# A minibinder at the surface of a ferritin-like protein

The target is a ferritin-like diiron domain-containing protein from Anaerovibrio, or possibly one domain of it.

Target sequence: MSIFGKTKGTEMEQVIEYMAKAESDGAMMYQFLARMAREQGLPEVAKKFYNIAMQESIHSGFFSALNGKYDQNFWPLVAEIQKLEASADEKMPEMIEGLRKLGVHEAADELDTFMAQEMNHGKILAELLAEHAPELCK

Starting minibinder, 63 residues: MTNKEETLRKGKNAMRAIRRIIRNHPEMAEDAKERLLQFGVWAVRRGGIAVQASKEEVEDVLQ

A model of the two together, with the target as the first chain:
């Protein structure tokens, strides 16, 4: 793993930290633009914005890797986040109901699908933990 | 702290770090120093757009 942590503690650390954050901000912006372009009937523009957003998230991961943001033994982190992903159906319903009470039913419906996606992420991570770090499954 | 405020704070830290690198490496070629500074300027302006920072907020970071 030739690049991990190479800038951590160096004089470049804060420059790289900014780049990781700025690329993440850009990925969020391009996801918004992709959604808006689709809403406006510009599906090919939306596809290009989506692809740019994906590239910026890759760049953000690269800068985070350079600064050693996460431990290279990442299974404990995966085990921790798996519990949060798998509990989405216990945590998200209050927010979804809040949107319904505001009358924003389409948004509540879409957030319902995101809750299902979070539950599926929890399932995927549980399977990876069982395969690669079974000692953390208990 | 808002997402914008966090990005601007990290941008100030990055610009301070760049100026510190330039100051601490007098052996660096003058055009390399300028390119590093301009990289920082570019990165801060680009990040500022993404978080809807005002021109004044971005210039404050760059100072």
């Amino acid at each position: 793993m030739s690049i991990f942590g190479k800038t951590k503690g160096t004089e470049m650390e804060q420059v790289i930290e900014y780049m990781a954050k700025a690329e993440s901000d850009g990925a969020m912006m391009y996801q918004f633009l992709a959604r808006m372009a689709r809403e406006q009937g510009l599906p090919e523009v939306a596809k290009k914005f989506y692809n740019i957003a994906m590239q910026e998230s890759i760049h953000s991961g690269f800068f985070s890797a350079l600064n050693g943001k996460y431990d290279q033994n990442f299974w404990p982190l995966v085990a921790e986040i798996q519990k949060l992903e798998a509990s989405a159906d216990e945590k998200m319903p209050e927010m979804i109901e809040g949107l319904r009470k505001l009358g924003v039913h389409e948004a509540a419906d879409e957030l319902d699908t995101f809750m299902a996606q979070e539950m599926n992420h929890g399932k995927i991570l549980a399977e990876l933990l069982a395969e690669h770090a079974p000692e953390l499954c208990k | 702290m808002t997402n914008k405020e966090e990005t601007l704070r990290k941008g100030k830290n990055a610009m301070r770090a760049i100026r510190r690198i330039i100051r601490n490496h007098p052996e660096m070629a003058e055009d390399a120093k300028e390119r590093l500074l301009q990289f920082g300027v570019w990165a801060v302006r680009r990040g500022g757009i993404a978080v809807q920072a005002s021109k004044e907020e971005v210039e404050d970071v760059l100072q």

All structures and outcomes here are computed predictions rather than measurements.

The binder's first helix lies along the target from Glu11 to Asp25, with binder Asn3 and Thr7 hydrogen bonding to target Lys21 and Asp25. On its second helix, Arg46 forms salt bridges with target Glu23 and Glu56. Both helices touch target Tyr18. Each design makes swaps in the parent, the best binder so far.

## Both helices along the target

Problem: Binder Lys10 rests against target Glu17, Tyr18 and Lys21, forming a salt bridge with Glu17, while binder Ala50 touches target Asp25 and Met29. If we swap lysine 10 to methionine and alanine 50 to tyrosine, do we lose predicted affinity?

Solution: No, predicted affinity rises, and this design becomes the parent. Met10 keeps the packing without the salt bridge. Tyr50 additionally covers target Ala22 and Gly26 and hydrogen bonds to Glu56. Greater burial may help, but neither swap is isolated.

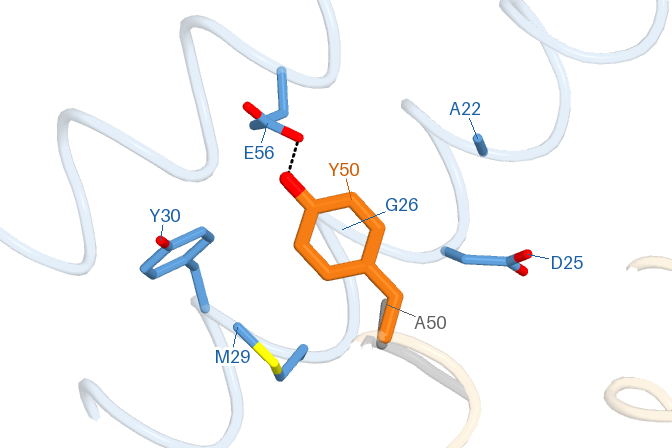
Alanine 50 to tyrosine near target Asp25, Met29 and Glu56, with the old side chain gray, the new orange and target residues blue. These views use one predicted model apiece and draw its polar contacts as dashes; some don't hold up in repeat predictions, and the text doesn't count them.

Problem: Binder Ala17 grazes target Glu11, Gln14 and Val15. Is alanine 17 to aspartate predicted to strengthen or weaken binding?

Solution: It is predicted to weaken it. Asp17 meets target Gln14, but binder His25 loses its packing against target Glu11. The added charge may sit poorly near that glutamate.

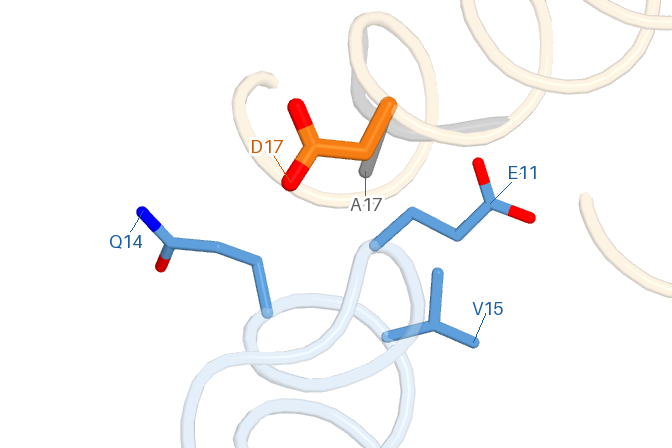
Alanine 17 to aspartate beside target Glu11, Gln14 and Val15.

Problem: Binder Leu36 has no lasting target contact. What happens to predicted affinity with leucine 36 to phenylalanine?

Solution: Predicted affinity falls sharply, and the binder's placement becomes uncertain. Interface contacts do not explain this.

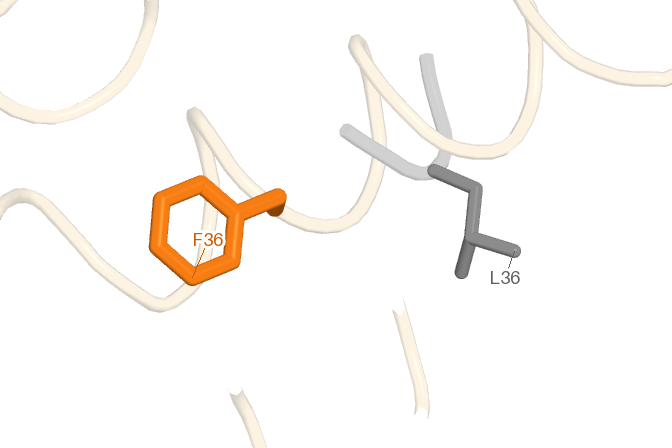
Leucine 36 to phenylalanine, overlaid on the parent's pose.

## Around target Tyr18

Problem: Binder Gly11 skims target Tyr18, while binder Ala43 packs against that tyrosine and makes a backbone hydrogen bond to it. Would you expect glycine 11 to alanine plus alanine 43 to proline to destabilise the complex?

Solution: Yes, severe destabilisation is predicted, with no reliable arrangement. Proline may distort the second helix, though either swap could contribute.

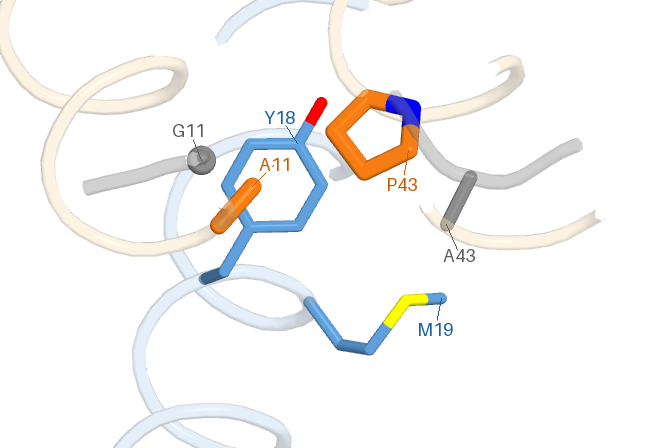
Glycine 11 to alanine and alanine 43 to proline, overlaid on the parent's pose by target Tyr18 and Met19.

Problem: After alanine 43 to methionine alone, at that same contact with target Tyr18, is the binder expected to attach better?

Solution: No, it is expected to attach far less well. Met43 keeps the contacts with target Tyr18 and also reaches Val15 and Met19. These contacts do not explain the loss; perhaps the site favors a small residue.

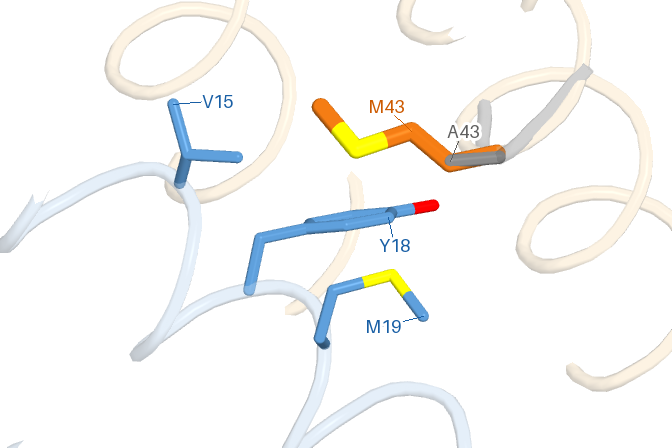
Alanine 43 to methionine among target Val15, Tyr18 and Met19.

Problem: Binder Gly11 brushes target Tyr18, and binder Ala17 brushes target Glu11, Gln14 and Val15. Does glycine 11 to alanine plus alanine 17 to aspartate give a stronger or weaker predicted binder?

Solution: Neither; it is predicted to be about on par, so the parent stays. Ala11 packs against target Tyr18, and binder Asp17 and Asn13 hydrogen bond to target Gln14. Since the aspartate alone hurts, the alanine appears to compensate.

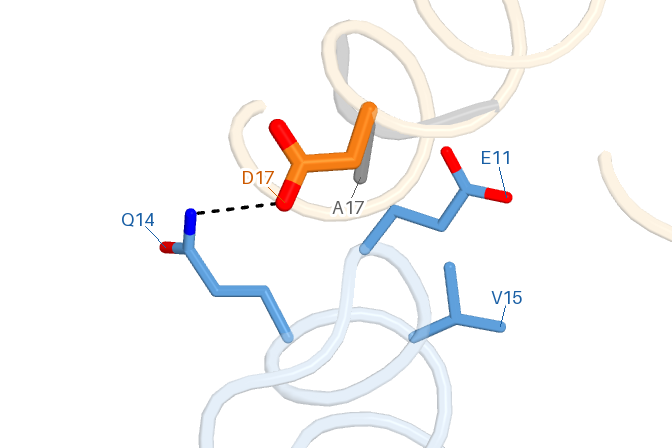
Alanine 17 to aspartate near target Glu11, Gln14 and Val15.

Problem: Binder Ala43 sits against target Tyr18, which binder Gly48 scarcely reaches. If we swap alanine 43 to proline and glycine 48 to serine, do we lose predicted affinity?

Solution: Yes, predicted affinity drops steeply, without a dependable placement. Helix-breaking proline is the common suspect in both designs containing it, but is never tested alone.

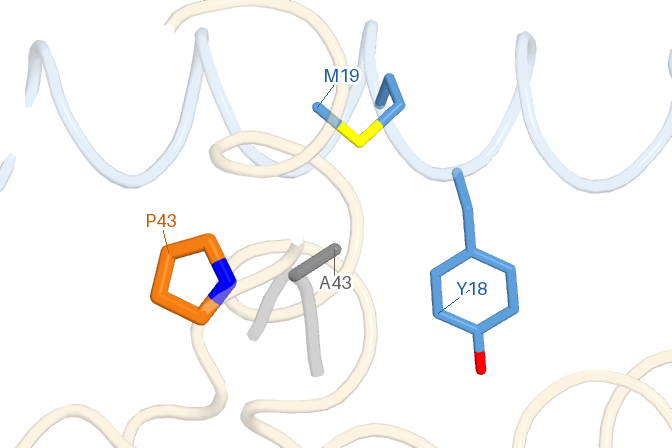
Alanine 43 to proline beside target Tyr18 and Met19.

## Charges on the second helix

Problem: Binder Arg46 pairs with target Glu23 and Glu56. Is arginine 46 to alanine predicted to strengthen or weaken binding?

Solution: It is predicted to weaken it greatly. Ala46 makes no lasting contact, and the missing salt bridges are the likely cause.

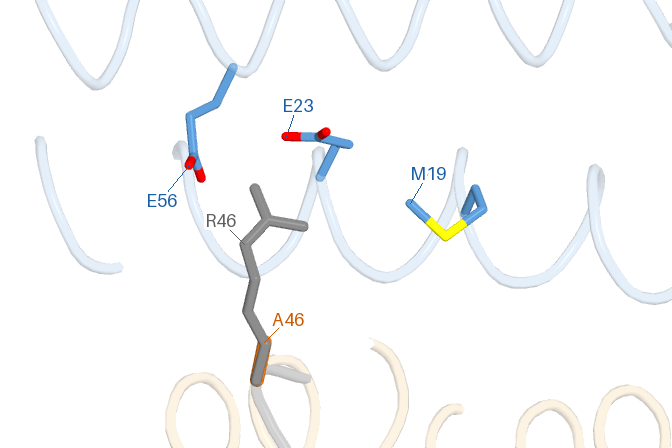
Arginine 46 to alanine near target Met19, Glu23 and Glu56.

Problem: Binder Asp31 makes no consistent contact with the target. What happens to predicted affinity with aspartate 31 to glutamate?

Solution: Predicted affinity rises, and Glu31 joins Met10 and Tyr50 in the parent. It makes no consistent contact either, so the interface offers no explanation. Glutamate's greater preference for helices might help.

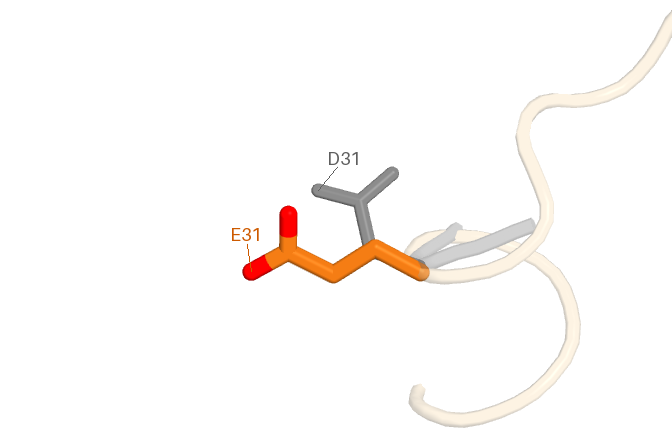
Aspartate 31 to glutamate in the binder.

## Along the target from Glu11 to Lys21

Problem: Binder Met10 lies against target Glu17, Tyr18 and Lys21. Would you expect methionine 10 to leucine to destabilise the complex?

Solution: Yes, the modelled complex is much less stable, with no trustworthy pose. Branched leucine may fit poorly where flexible, unbranched lysine and methionine both settle.

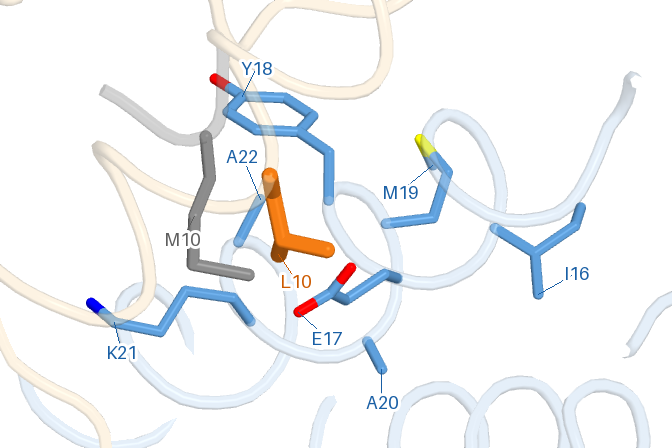
Methionine 10 to leucine, overlaid on the parent's pose by target Glu17, Tyr18 and Lys21.

Problem: Binder Asn13 touches target Gln14, and the binder's loop residue His25 packs against and hydrogen bonds to target Glu11. After asparagine 13 to valine and histidine 25 to phenylalanine, is the binder predicted to attach better?

Solution: No, predicted attachment is far poorer, and its position is unresolved. Phenylalanine cannot supply histidine's side-chain hydrogen bond, though the valine may also matter.

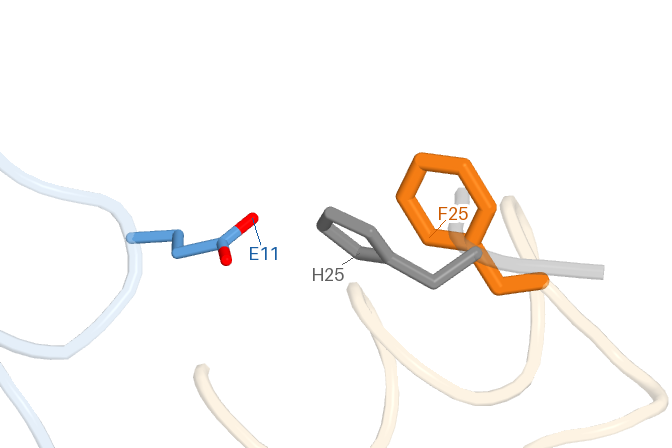
Histidine 25 to phenylalanine, overlaid on the parent's pose by target Glu11.

Problem: Binder Glu6 leans on target Lys21, and binder Ile21 on target Glu11. Does glutamate 6 to tryptophan plus isoleucine 21 to histidine give a stronger or weaker predicted binder?

Solution: A much weaker one is predicted. Trp6 hardly reaches target Lys21. Binder His21 meets target Met12, and binder His21 and Asn24 hydrogen bond to target Glu11, which loses its packing with binder His25. The new bonds apparently cannot offset the losses, but blame cannot be divided.

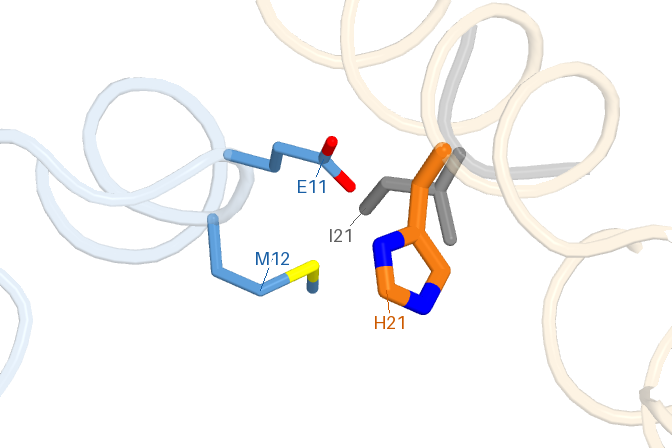
Isoleucine 21 to histidine beside target Glu11 and Met12.

Problem: If we swap only glutamate 6 to methionine, at its contact with target Lys21, do we lose predicted affinity?

Solution: Yes, predicted affinity falls a long way, and no convincing arrangement emerges. A negative charge near that lysine may matter even without a salt bridge.

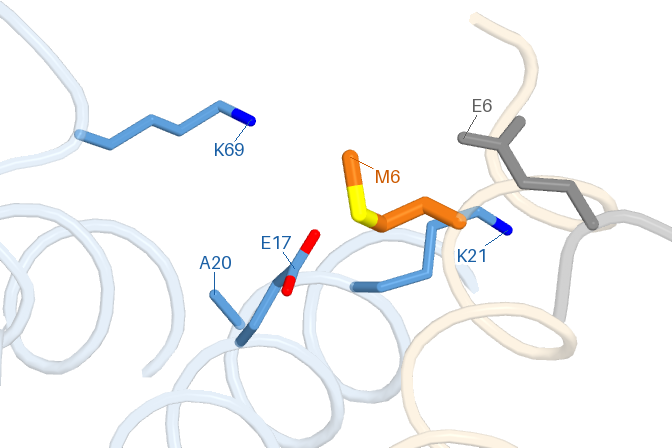
Glutamate 6 to methionine, overlaid on the parent's pose by target Glu17, Lys21 and Lys69.

## Around target Glu56

Problem: Binder Arg46 bridges target Glu23 and Glu56. Is arginine 46 to histidine predicted to strengthen or weaken binding?

Solution: It is predicted to weaken it severely. Like alanine, His46 holds no steady contact, suggesting that this site needs arginine's reach and positive charge.

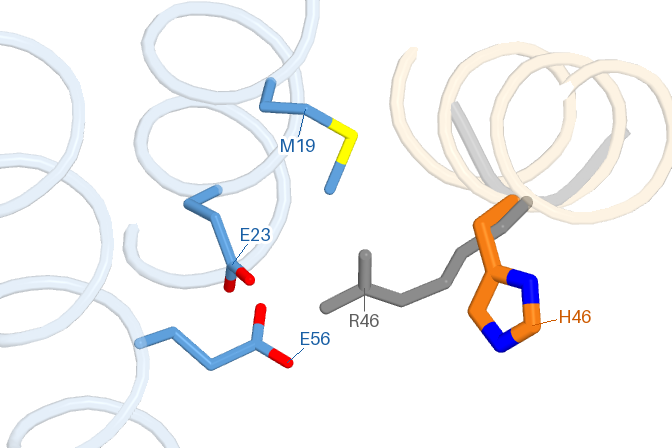
Arginine 46 to histidine near target Met19, Glu23 and Glu56.

Problem: Binder Glu6 touches target Lys21, while binder Tyr50 covers target Ala22, Asp25, Gly26 and Met29 and hydrogen bonds to Glu56. What happens to predicted affinity with glutamate 6 to arginine and tyrosine 50 to isoleucine?

Solution: Predicted affinity plunges, despite some added packing along the first helix. Arg6 still touches target Lys21, now with a like charge, and Ile50 loses target Ala22 and Glu56. Either change could be responsible.

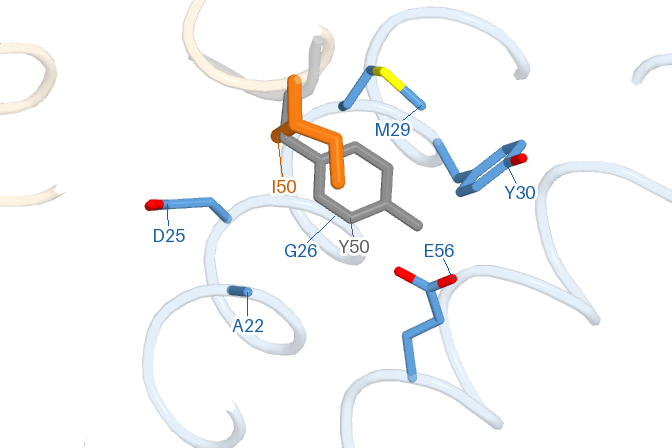
Tyrosine 50 to isoleucine near target Ala22, Asp25, Met29 and Glu56.

## Across target Val15, Tyr18 and Asp25

Problem: Binder Asn3 hydrogen bonds to target Lys21 and Asp25, and binder Ala14 rests on target Tyr18. Would you expect asparagine 3 to glutamate plus alanine 14 to phenylalanine to destabilise the complex?

Solution: Yes, strong destabilisation is predicted. Glu3 loses those bonds and puts negative charge beside target Asp25. Phe14 adds target Val15, but binder Ala43 loses its packing against target Tyr18. Repulsion and crowding are both plausible.

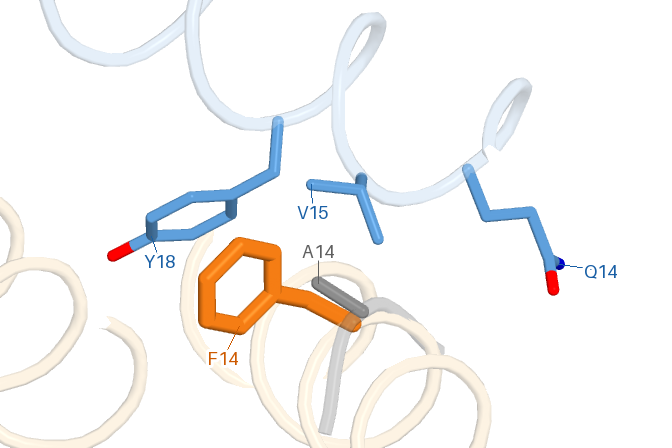
Alanine 14 to phenylalanine beside target Gln14, Val15 and Tyr18.

Problem: After alanine 14 to methionine alone, at the same contact with target Tyr18, is the binder expected to attach better?

Solution: Yes, it is expected to attach better, and this design becomes the parent. Met14 spans target Val15 and Tyr18, while binder Asn13 and Ile18 lose contact with target Gln14 and Val15, respectively. A flexible chain probably fills this hydrophobic patch without dislodging binder Ala43.

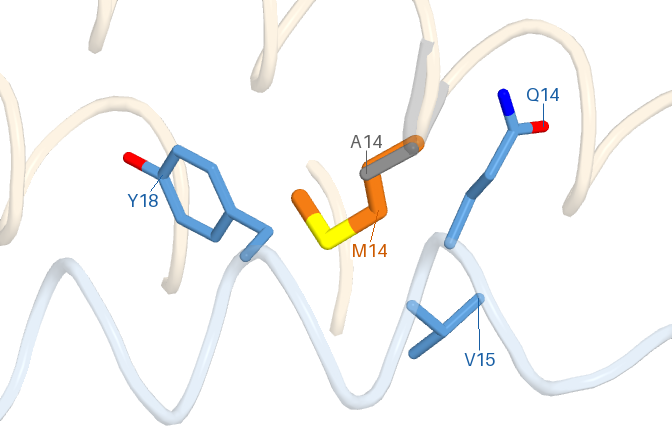
Alanine 14 to methionine beside target Gln14, Val15 and Tyr18.

Problem: Binder Val44 grazes target Tyr18, and binder Val51 sits against target Asp25. Does valine 44 to methionine plus valine 51 to asparagine give a stronger or weaker predicted binder?

Solution: The prediction is far weaker. Met44 gains packing and a backbone hydrogen bond with target Tyr18. Asn51 hydrogen bonds to target Asp25, while binder Thr7 loses its own bond there. Competition for that aspartate may be costly, though neither swap is isolated.

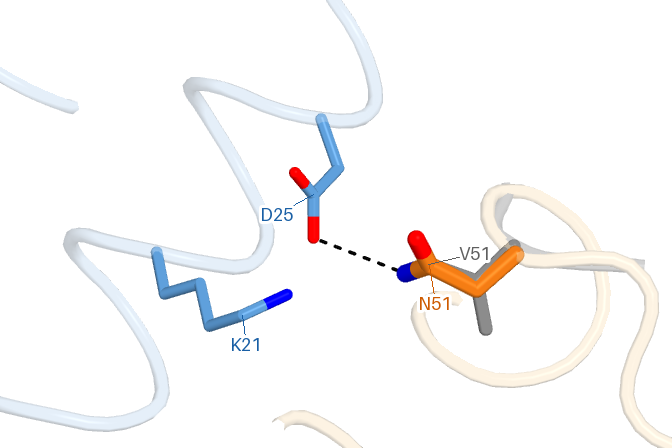
Valine 51 to asparagine near target Lys21 and Asp25.

Problem: Binder Thr7 hydrogen bonds to target Lys21 and Asp25, and binder Gly11 skims target Tyr18. If we swap threonine 7 to proline and glycine 11 to asparagine, do we lose predicted affinity?

Solution: Yes, predicted affinity falls heavily, leaving the pose in doubt. Proline removes the hydroxyl and may bend the helix, while asparagine may crowd target Tyr18.

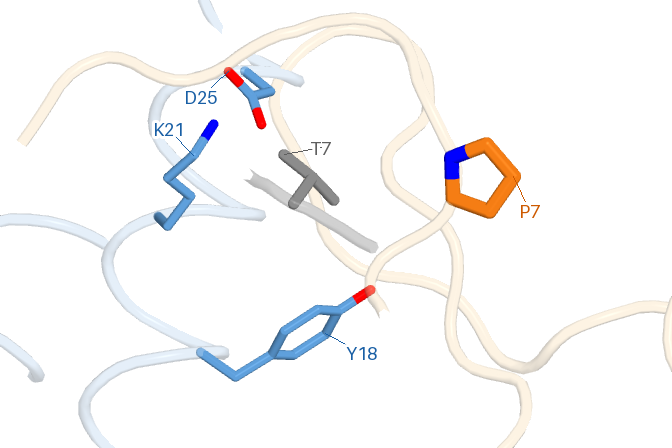
Threonine 7 to proline, overlaid on the parent's pose by target Tyr18, Lys21 and Asp25.

## The whole interface

The best design carries lysine 10 to methionine, alanine 14 to methionine, aspartate 31 to glutamate and alanine 50 to tyrosine. It is predicted to bind far better than the start, with a confidently modelled interface.

Final sequence: MTNKEETLRMGKNMMRAIRRIIRNHPEMAEEAKERLLQFGVWAVRRGGIYVQASKEEVEDVLQ

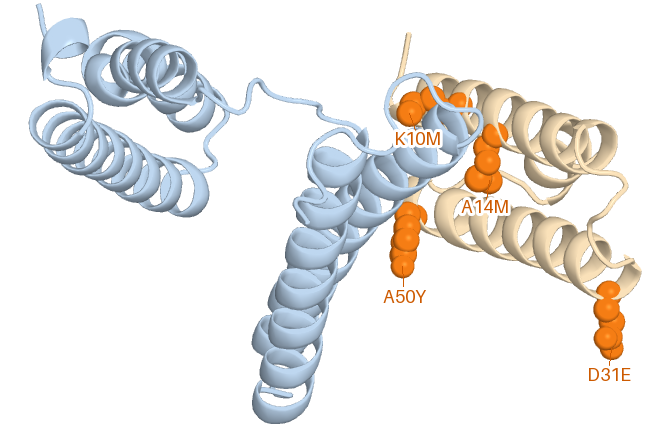
The final complex, with the target pale blue, the binder pale orange and the changed side chains as orange spheres.

The predictions favor flexible hydrophobic side chains at binder positions 10 and 14 around target Tyr18, with a small alanine at binder position 43. Toward the target's acidic patch at Glu23 and Glu56, they favor the binder's long, positive Arg46 and probably Tyr50, which is only tested alongside other swaps. They also favor keeping binder Asn3, Glu6 and Thr7 as polar partners for target Lys21 and Asp25, and binder His25 beside target Glu11, although among these only position 6 is tested alone. Binder Glu31 helps without any steady contact.

The predictions argue against prolines in the contacting helices, bulk at binder position 43, leucine at 10, phenylalanine at 36, loss of charge at 6 or 46, and new acidic side chains beside target Glu11 or Asp25.